# Mutating a nanobody against anaerobic nitric oxide reductase flavorubredoxin

Target, anaerobic nitric oxide reductase flavorubredoxin from Clostridiaceae (possibly a single domain): MDPAGYEVVPEAPSPIPSESATPMNTEMPTYVCTVCGYVYDPVAGDPDNGVDPGTPWEEVPSDWTCPLCGVGKDQFEQN

Starting nanobody, numbered sequentially along the chain: QVQLQESGGGLVQAGGSLRLSCAASGNTSSIKNMGWYRQAPGKEREFVAAIDKRGITGYADSVKGRFTISRDNAKNTVYLQMNSLKPEDTAVYYCASDARKYWGQGTQVTVSS

Co-folded model of the target and the binder:
């Protein structure tokens, strides 16, 4: 059954099935367009304009514009 | 190619209401959003309101609570209901699609005091 003496158990079970611990689901703040009120949600992205779901604000291209009103990223503020 | 045609502009007294319409034609299945901009004489064209395919809306602060954008998907038409109008709302109102990519020719709205 079990080995004798000092057993070295496998390393502590990793929380591999912790989907809620994925590092991107709570660490990506939203940004709001100060001109029109559009909210950039990194979880949803802006896939119709080439920004995939899961894209943090910092990785949104600098030439991306608000899909509702067309202003640049410099008109957005973190929520 | 997308073509946009505004209608519904005119003269209205301060405190009154007006409803603008914008009908889209051409390759309308490619439209991602539609919206309204306005330009008063001697000023830059400014954003007023927009609505996307999911019905998410955005408004300029100067019109929030007074203007409502809506759309009729079957007609490829958006509407701008403008209530509690003020003389500073006087402008040419332009329909646009895809956030300033396609433009209509504009419709004049004049709000008299």
């Amino acid at each position: 059954m079990d080995p004798a003496g000092y057993e070295v158990v496998p390393e502590a079970p990793s929380p591999i099935p912790s989907e809620s611990a994925t590092p991107m689901n709570t660490e990506m703040p939203t940004y709001v367009c100060t001109v029109c009120g559009y909210v950039y949600d990194p979880v949803a992205g802006d896939p119709d304009n080439g920004v995939d779901p899961g894209t943090p604000w910092e990785e949104v291209p600098s030439d991306w514009t608000c899909p509702l009103c067309g202003v640049g990223k410099d008109q957005f503020e973190q929520n | 190619q997308v073509q946009l045609q505004e209608s519904g502009g005119g003269l209205v007294q301060a405190g009154g209401s007006l409803r603008l319409s914008c009908a889209a034609s051409g390759n309308t299945s490619s439209i991602k959003n539609m919206g309204w901009y306005r330009q008063a004489p001697g000023k830059e064209r400014e954003f007023v309101a927009a609505i996307d395919k999911r019905g998410i809306t955005g408004y300029a602060d100067s019109v929030k609570g007074r203007f409502t954008i809506s759309r009729d998907n079957a007609k490829n038409t958006v509407y701008l209901q403008m209530n509690s109008l003020k003389p500073e709302d006087t402008a040419v109102y332009y329909c646009a699609s895809d956030a300033r990519k396609y433009w209509g020719q504009g419709t004049q709205v004049t709000v008299s005091s």

All structures and binding effects described here were computed, not measured.

## Gly58 to Ala and Tyr59 to Glu

Grafting Gly58 to Ala and Tyr59 to Glu onto the starting nanobody, the initial baseline, loosened its predicted grip. In CDR2, Gly58 had grazed target Cys36 and Leu68, while Tyr59 made a backbone-to-backbone hydrogen bond with that cysteine. The variant had no reliable pose, and neither mutation could be singled out.

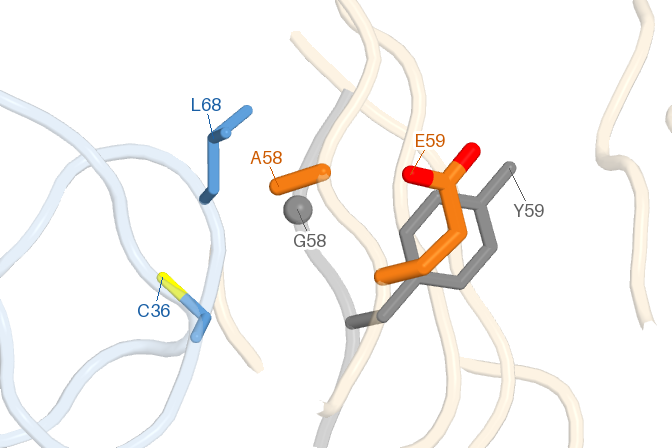
Gly58 to Ala and Tyr59 to Glu near target Cys36 and Leu68, with old side chains gray, new ones orange and target residues blue. The close-ups each come from a single predicted structure, whose polar contacts are dashed; the text follows the consensus of the predictions, so the two can differ.

## Lys53 to Arg and Arg100 to Gly

Under Lys53 to Arg and Arg100 to Gly, predicted binding was better, and this design became the baseline. CDR2 position 53 had no steady contact before or after, and CDR3 position 100 merely lost a light touch on target Cys69, Gly70 and Val71. The contacts did not explain the gain.

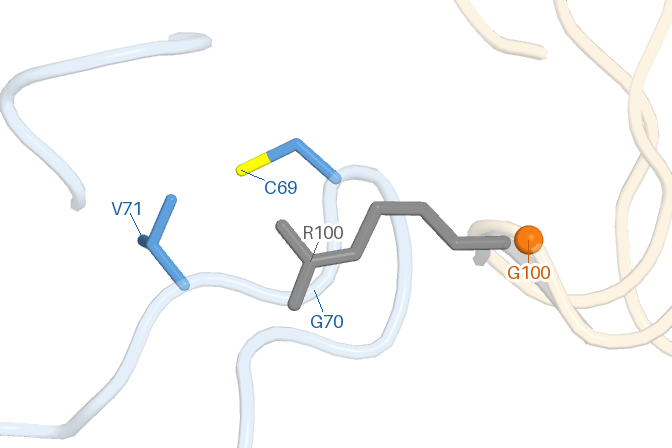
Arg100 to Gly beside target Cys69, Gly70 and Val71.

## Asn33 to Tyr and Asp52 to His

The variant with Asn33 to Tyr and Asp52 to His was predicted to bind far worse and was dropped. Asn33 in CDR1 had hydrogen-bonded to the backbone of target Pro67, and Asp52 in CDR2 had rested against target Leu68. No dependable pose emerged, perhaps because one or both rings crowded this target loop.

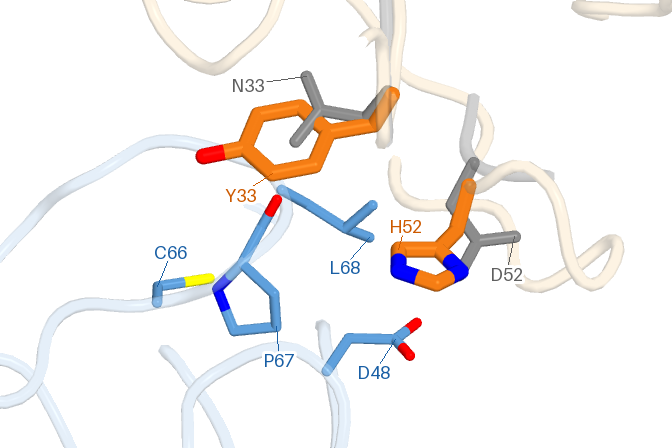
Asn33 to Tyr and Asp52 to His near target Asp48, Pro67 and Leu68.

## Lys32 to Arg and Ala50 to Phe

Introducing Lys32 to Arg and Ala50 to Phe greatly weakened the modelled grip. Lys32 in CDR1 had lain against target Asp48, hydrogen-bonding to its backbone and to target Asn49, while Ala50 in CDR2 met target Leu68. Arginine kept the charge, but both replacements were bulkier, and either might explain why the pose became uncertain.

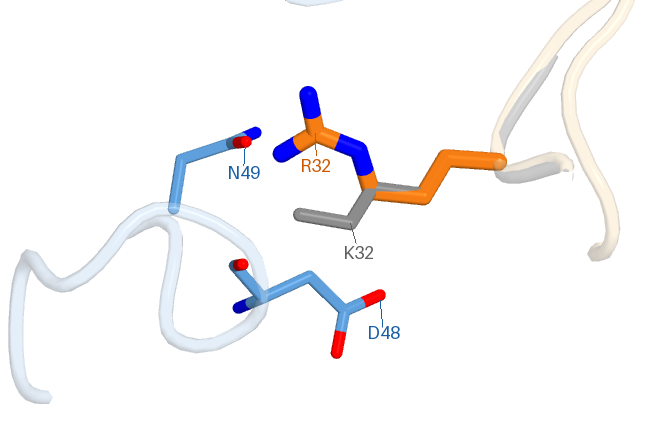
Lys32 to Arg, overlaid on the baseline pose, with target Asp48 and Asn49.

## Lys32 to Tyr and Asp52 to Arg

With Lys32 to Tyr and Asp52 to Arg, expected binding was much worse. The design removed the amine that bonded to target Asp48 and Asn49, and replaced a short acid beside target Leu68 with a long base. Without a trustworthy pose, the two effects could not be separated.

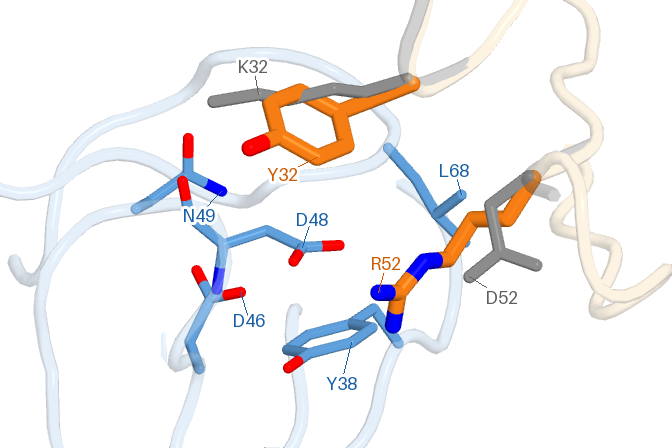
Lys32 to Tyr and Asp52 to Arg, overlaid on the baseline pose, near target Asp48, Asn49 and Leu68.

## Arg54 to His

The Arg54 to His variant was predicted to bind better and was kept as the baseline. In CDR2, arginine had only brushed target Tyr38, whereas histidine hydrogen-bonded to target Asp48. The compact ring probably held a donor at a suitable distance from the acid.

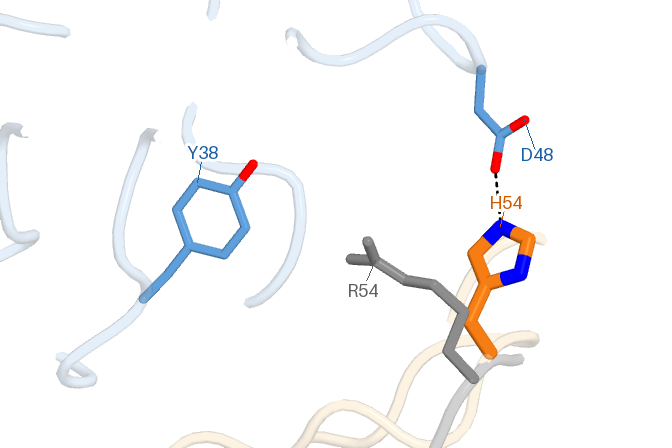
Arg54 to His with target Tyr38 and Asp48.

## Thr57 to Ser and Gly58 to Trp

Adding Thr57 to Ser and Gly58 to Trp sharply loosened the predicted grip and left no credible pose. Both original CDR2 residues had lightly touched target Leu68, and Gly58 also target Cys36. Tryptophan's bulk seemed the likelier cause, although this design did not isolate it.

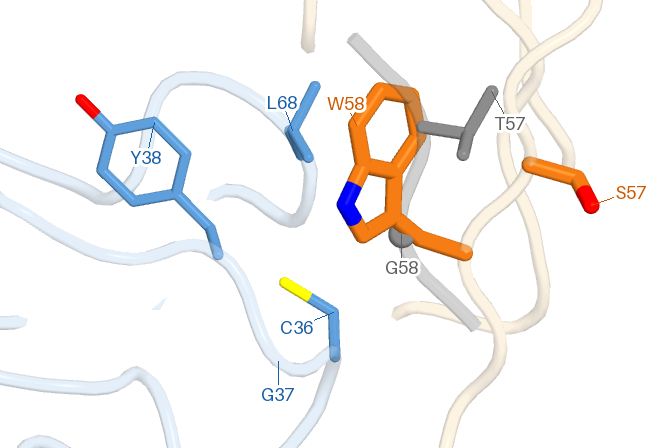
Thr57 to Ser and Gly58 to Trp near target Cys36, Tyr38 and Leu68.

## Ala50 to Gly and Arg53 to Tyr

Under Ala50 to Gly and Arg53 to Tyr, computed binding was far worse. Without its methyl group, position 50 scarcely reached target Leu68. Arg53 by now formed a salt bridge with target Asp48; tyrosine lay against that acid and hydrogen-bonded to it, but offered no charge. Either loss could have mattered.

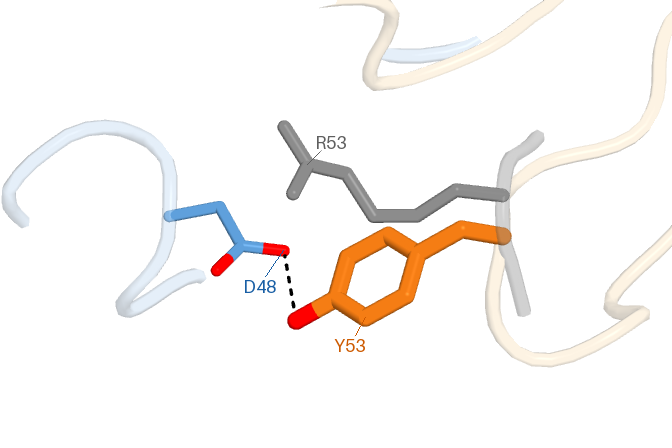
Arg53 to Tyr beside target Asp48.

## Gly58 to Ser

The Gly58 to Ser variant was rejected, with far poorer predicted binding and no reliable pose. Glycine had only skimmed target Cys36 and Leu68, yet even a small replacement was costly. The site probably lacked room for a side chain or required a backbone shape favored by glycine, consistent with the earlier alanine and tryptophan designs.

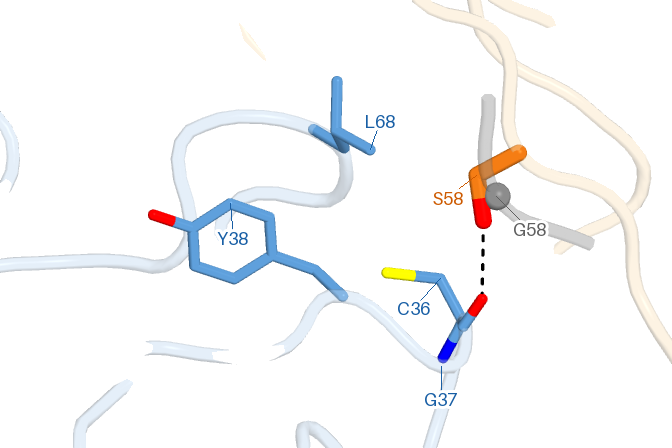
Gly58 to Ser near target Cys36, Gly37, Tyr38 and Leu68.

## Lys101 to Asp

Grafting Lys101 to Asp onto the baseline left its predicted grip essentially unchanged, and the mutation was not kept. Neither side chain at this CDR3 position steadily contacted the target, which probably explained why reversing the charge mattered so little.

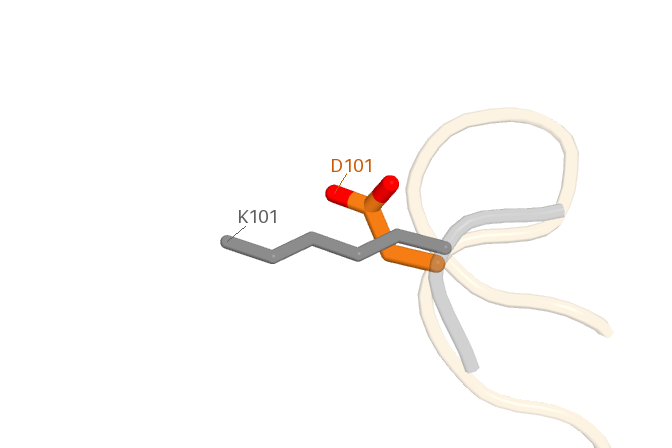
Lys101 to Asp, with no target residue close enough to draw.

## Asn33 to Gly and Thr57 to Phe

Under Asn33 to Gly and Thr57 to Phe, modelled binding improved, giving a new baseline. Position 33 gave up its hydrogen bond to the backbone of target Pro67, and Phe57, like threonine, only grazed target Leu68. However, the binder's Ile56 now packed against target Tyr38. A subtle resettling of CDR2 may have helped, though neither mutation could be credited alone.

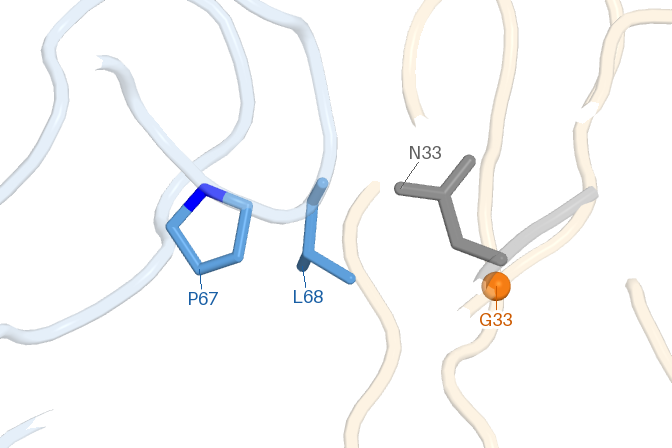
Asn33 to Gly beside target Pro67 and Leu68.

## Gly33 to Ser and Arg53 to Lys

The variant with Gly33 to Ser and Arg53 to Lys showed no predicted gain or loss, so the baseline stood. Serine restored a hydrogen bond to the backbone of target Pro67, and lysine preserved the salt bridge with target Asp48. This suggested that the Pro67 bond was optional and that either cation could serve at position 53.

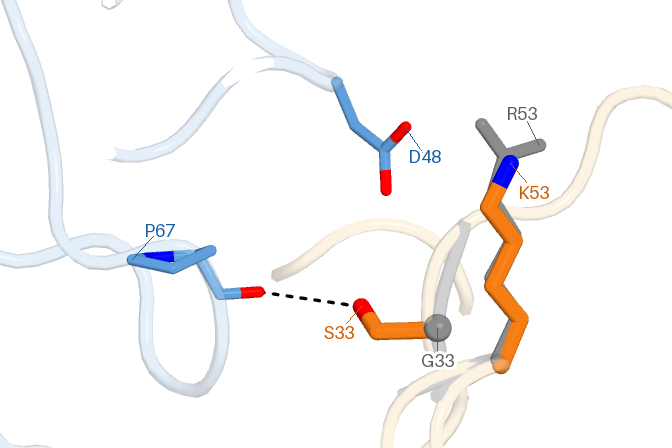
Gly33 to Ser and Arg53 to Lys with target Pro67 and Asp48.

## Asp52 to Asn and Ile56 to Thr

Introducing Asp52 to Asn and Ile56 to Thr greatly loosened the computed grip, with no dependable pose. Asparagine retained the size of the residue against target Leu68 but removed its charge, while threonine offered less hydrophobic surface for target Tyr38. Either modest change might have unsettled CDR2.

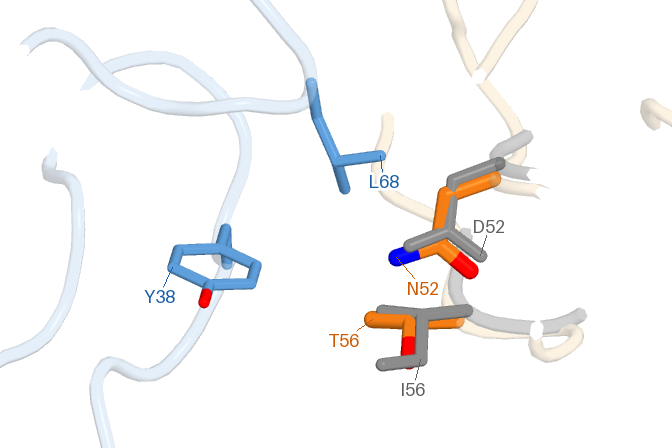
Asp52 to Asn and Ile56 to Thr near target Leu68 and Tyr38.

## Asp52 to Tyr and Arg53 to Lys

With Asp52 to Tyr and Arg53 to Lys, predicted binding was far worse. Tyr52 kept the contact with target Leu68, added one with target Pro67 and hydrogen-bonded to target Asn49, while Lys53 maintained the salt bridge to target Asp48. But the pose shifted, and the binder's His54 lost its hydrogen bond to that acid. Since Lys53 had been tolerated earlier, the tyrosine was the likelier cause.

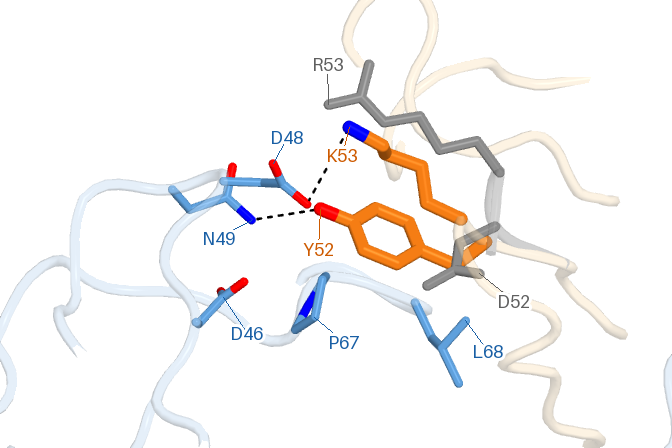
Asp52 to Tyr and Arg53 to Lys, with the baseline binder overlaid on the new pose, near target Asp48, Asn49, Pro67 and Leu68.

## Asp98 to Asn

The Asp98 to Asn variant was expected to bind worse and was set aside. Neither residue made a steady target contact, so the interface offered no explanation. The aspartate may have helped shape CDR3, whose adjacent Ala99 rested on target Cys69.

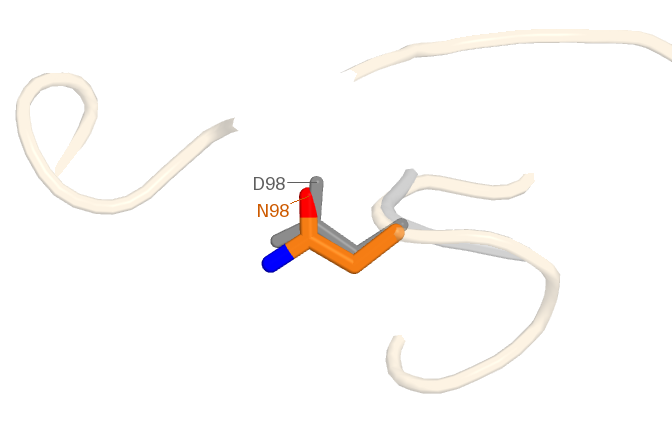
Asp98 to Asn, with no target residue within drawing range.

## Asp52 to Trp and Gly58 to His

Placing Asp52 to Trp and Gly58 to His on the baseline severely weakened its predicted grip. Large rings replaced two small residues bordering target Leu68, and no credible pose resulted. Crowding was plausible, and the earlier serine design suggested that losing Gly58 could have sufficed.

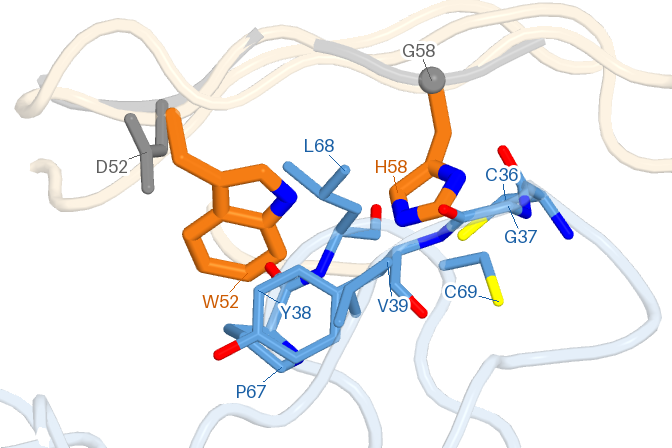
Asp52 to Trp and Gly58 to His, overlaid on the baseline pose, near target Cys36, Tyr38, Pro67 and Leu68.

## His54 to Leu

Under His54 to Leu, modelled binding was much worse. Histidine had both packed against target Asp48 and hydrogen-bonded to it, whereas leucine made no steady contact. Although similar in size, the hydrocarbon side chain had no donor for the acid, which probably accounted for the loss.

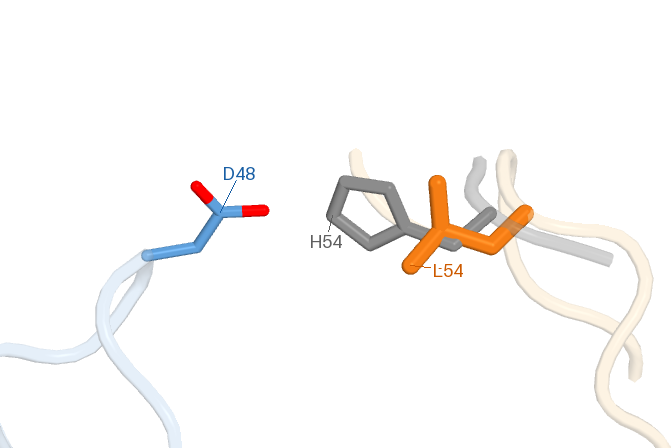
His54 to Leu beside target Asp48.

## Lys32 to His

The Lys32 to His variant was dropped, its predicted binding far weaker. Histidine still lay against target Asp48, but the hydrogen bonds to that residue's backbone and to target Asn49 disappeared. Lysine's reach and compact charged tip apparently suited this site, a reading compatible with the earlier arginine and tyrosine designs.

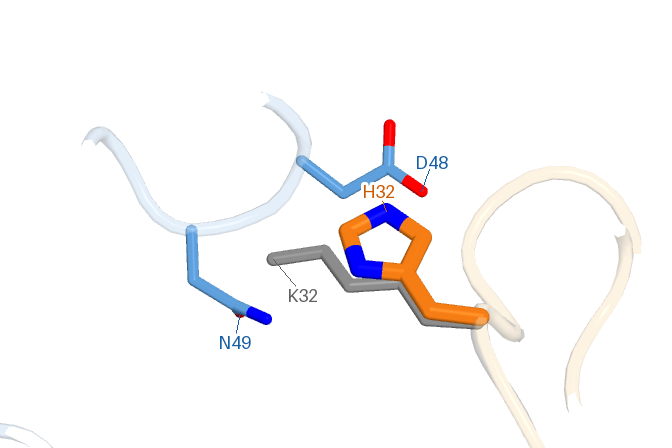
Lys32 to His with target Asp48 and Asn49.

## His54 to Lys

Grafting His54 to Lys onto the baseline markedly loosened its predicted grip. Despite its positive charge, lysine hardly reached target Asp48, and the binder's Ile56 lost its packing on target Tyr38. Together with the arginine and leucine results, this implied that position 54 depended on a well-placed donor more than on charge.

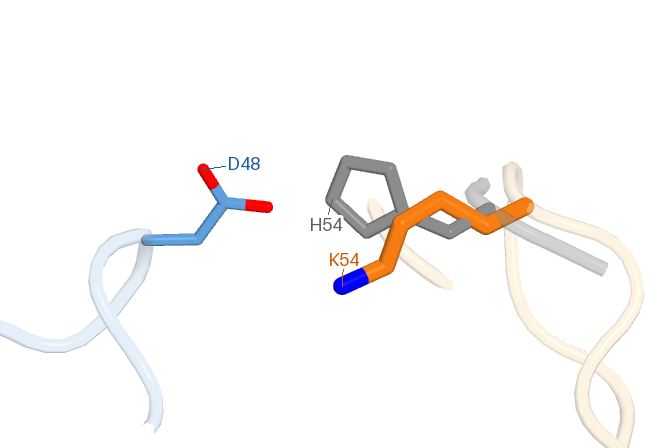
His54 to Lys beside target Asp48.

## What the predictions favored

The best design carried Asn33 to Gly, Lys53 to Arg, Arg54 to His, Thr57 to Phe and Arg100 to Gly. It was predicted to bind far better than the starting nanobody, with a confidently modelled interface.

Final nanobody: QVQLQESGGGLVQAGGSLRLSCAASGNTSSIKGMGWYRQAPGKEREFVAAIDRHGIFGYADSVKGRFTISRDNAKNTVYLQMNSLKPEDTAVYYCASDAGKYWGQGTQVTVSS

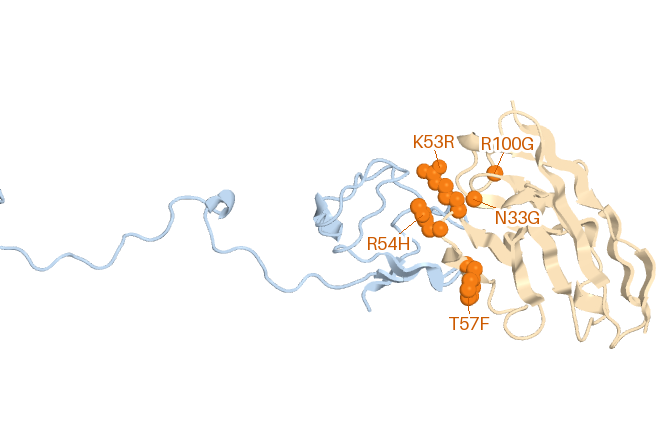
The final complex, with the target pale blue, the binder pale orange and side chains that differ from the start as orange spheres.

Around target Asp48 and Asn49, the predictions favored three complementary binder residues: Lys32 donating hydrogen bonds, a cation at position 53 forming a salt bridge, and His54 placing its polar ring against the acid.

Elsewhere they favored a close, largely nonpolar fit. The binder's Ala50 and Asp52 met target Leu68, Ile56 met target Tyr38, Ala99 met target Cys69, and framework Phe47 covered target Val35, Cys36 and Cys69. Framework Tyr37 hydrogen-bonded to the backbone of target Cys69, and the backbone of binder Tyr59 to that of target Cys36. Phe47, Tyr37 and Ala99 were never varied.

The predictions argued against adding a side chain at binder position 58, replacing Lys32 or His54, or neutralizing Asp98. Every design that altered Ala50 or Asp52 also fared poorly, though always with a second mutation. Overall, the modelled target favored precisely placed donors around Asp48 and small residues at binder positions 50, 52 and 58 beside Leu68.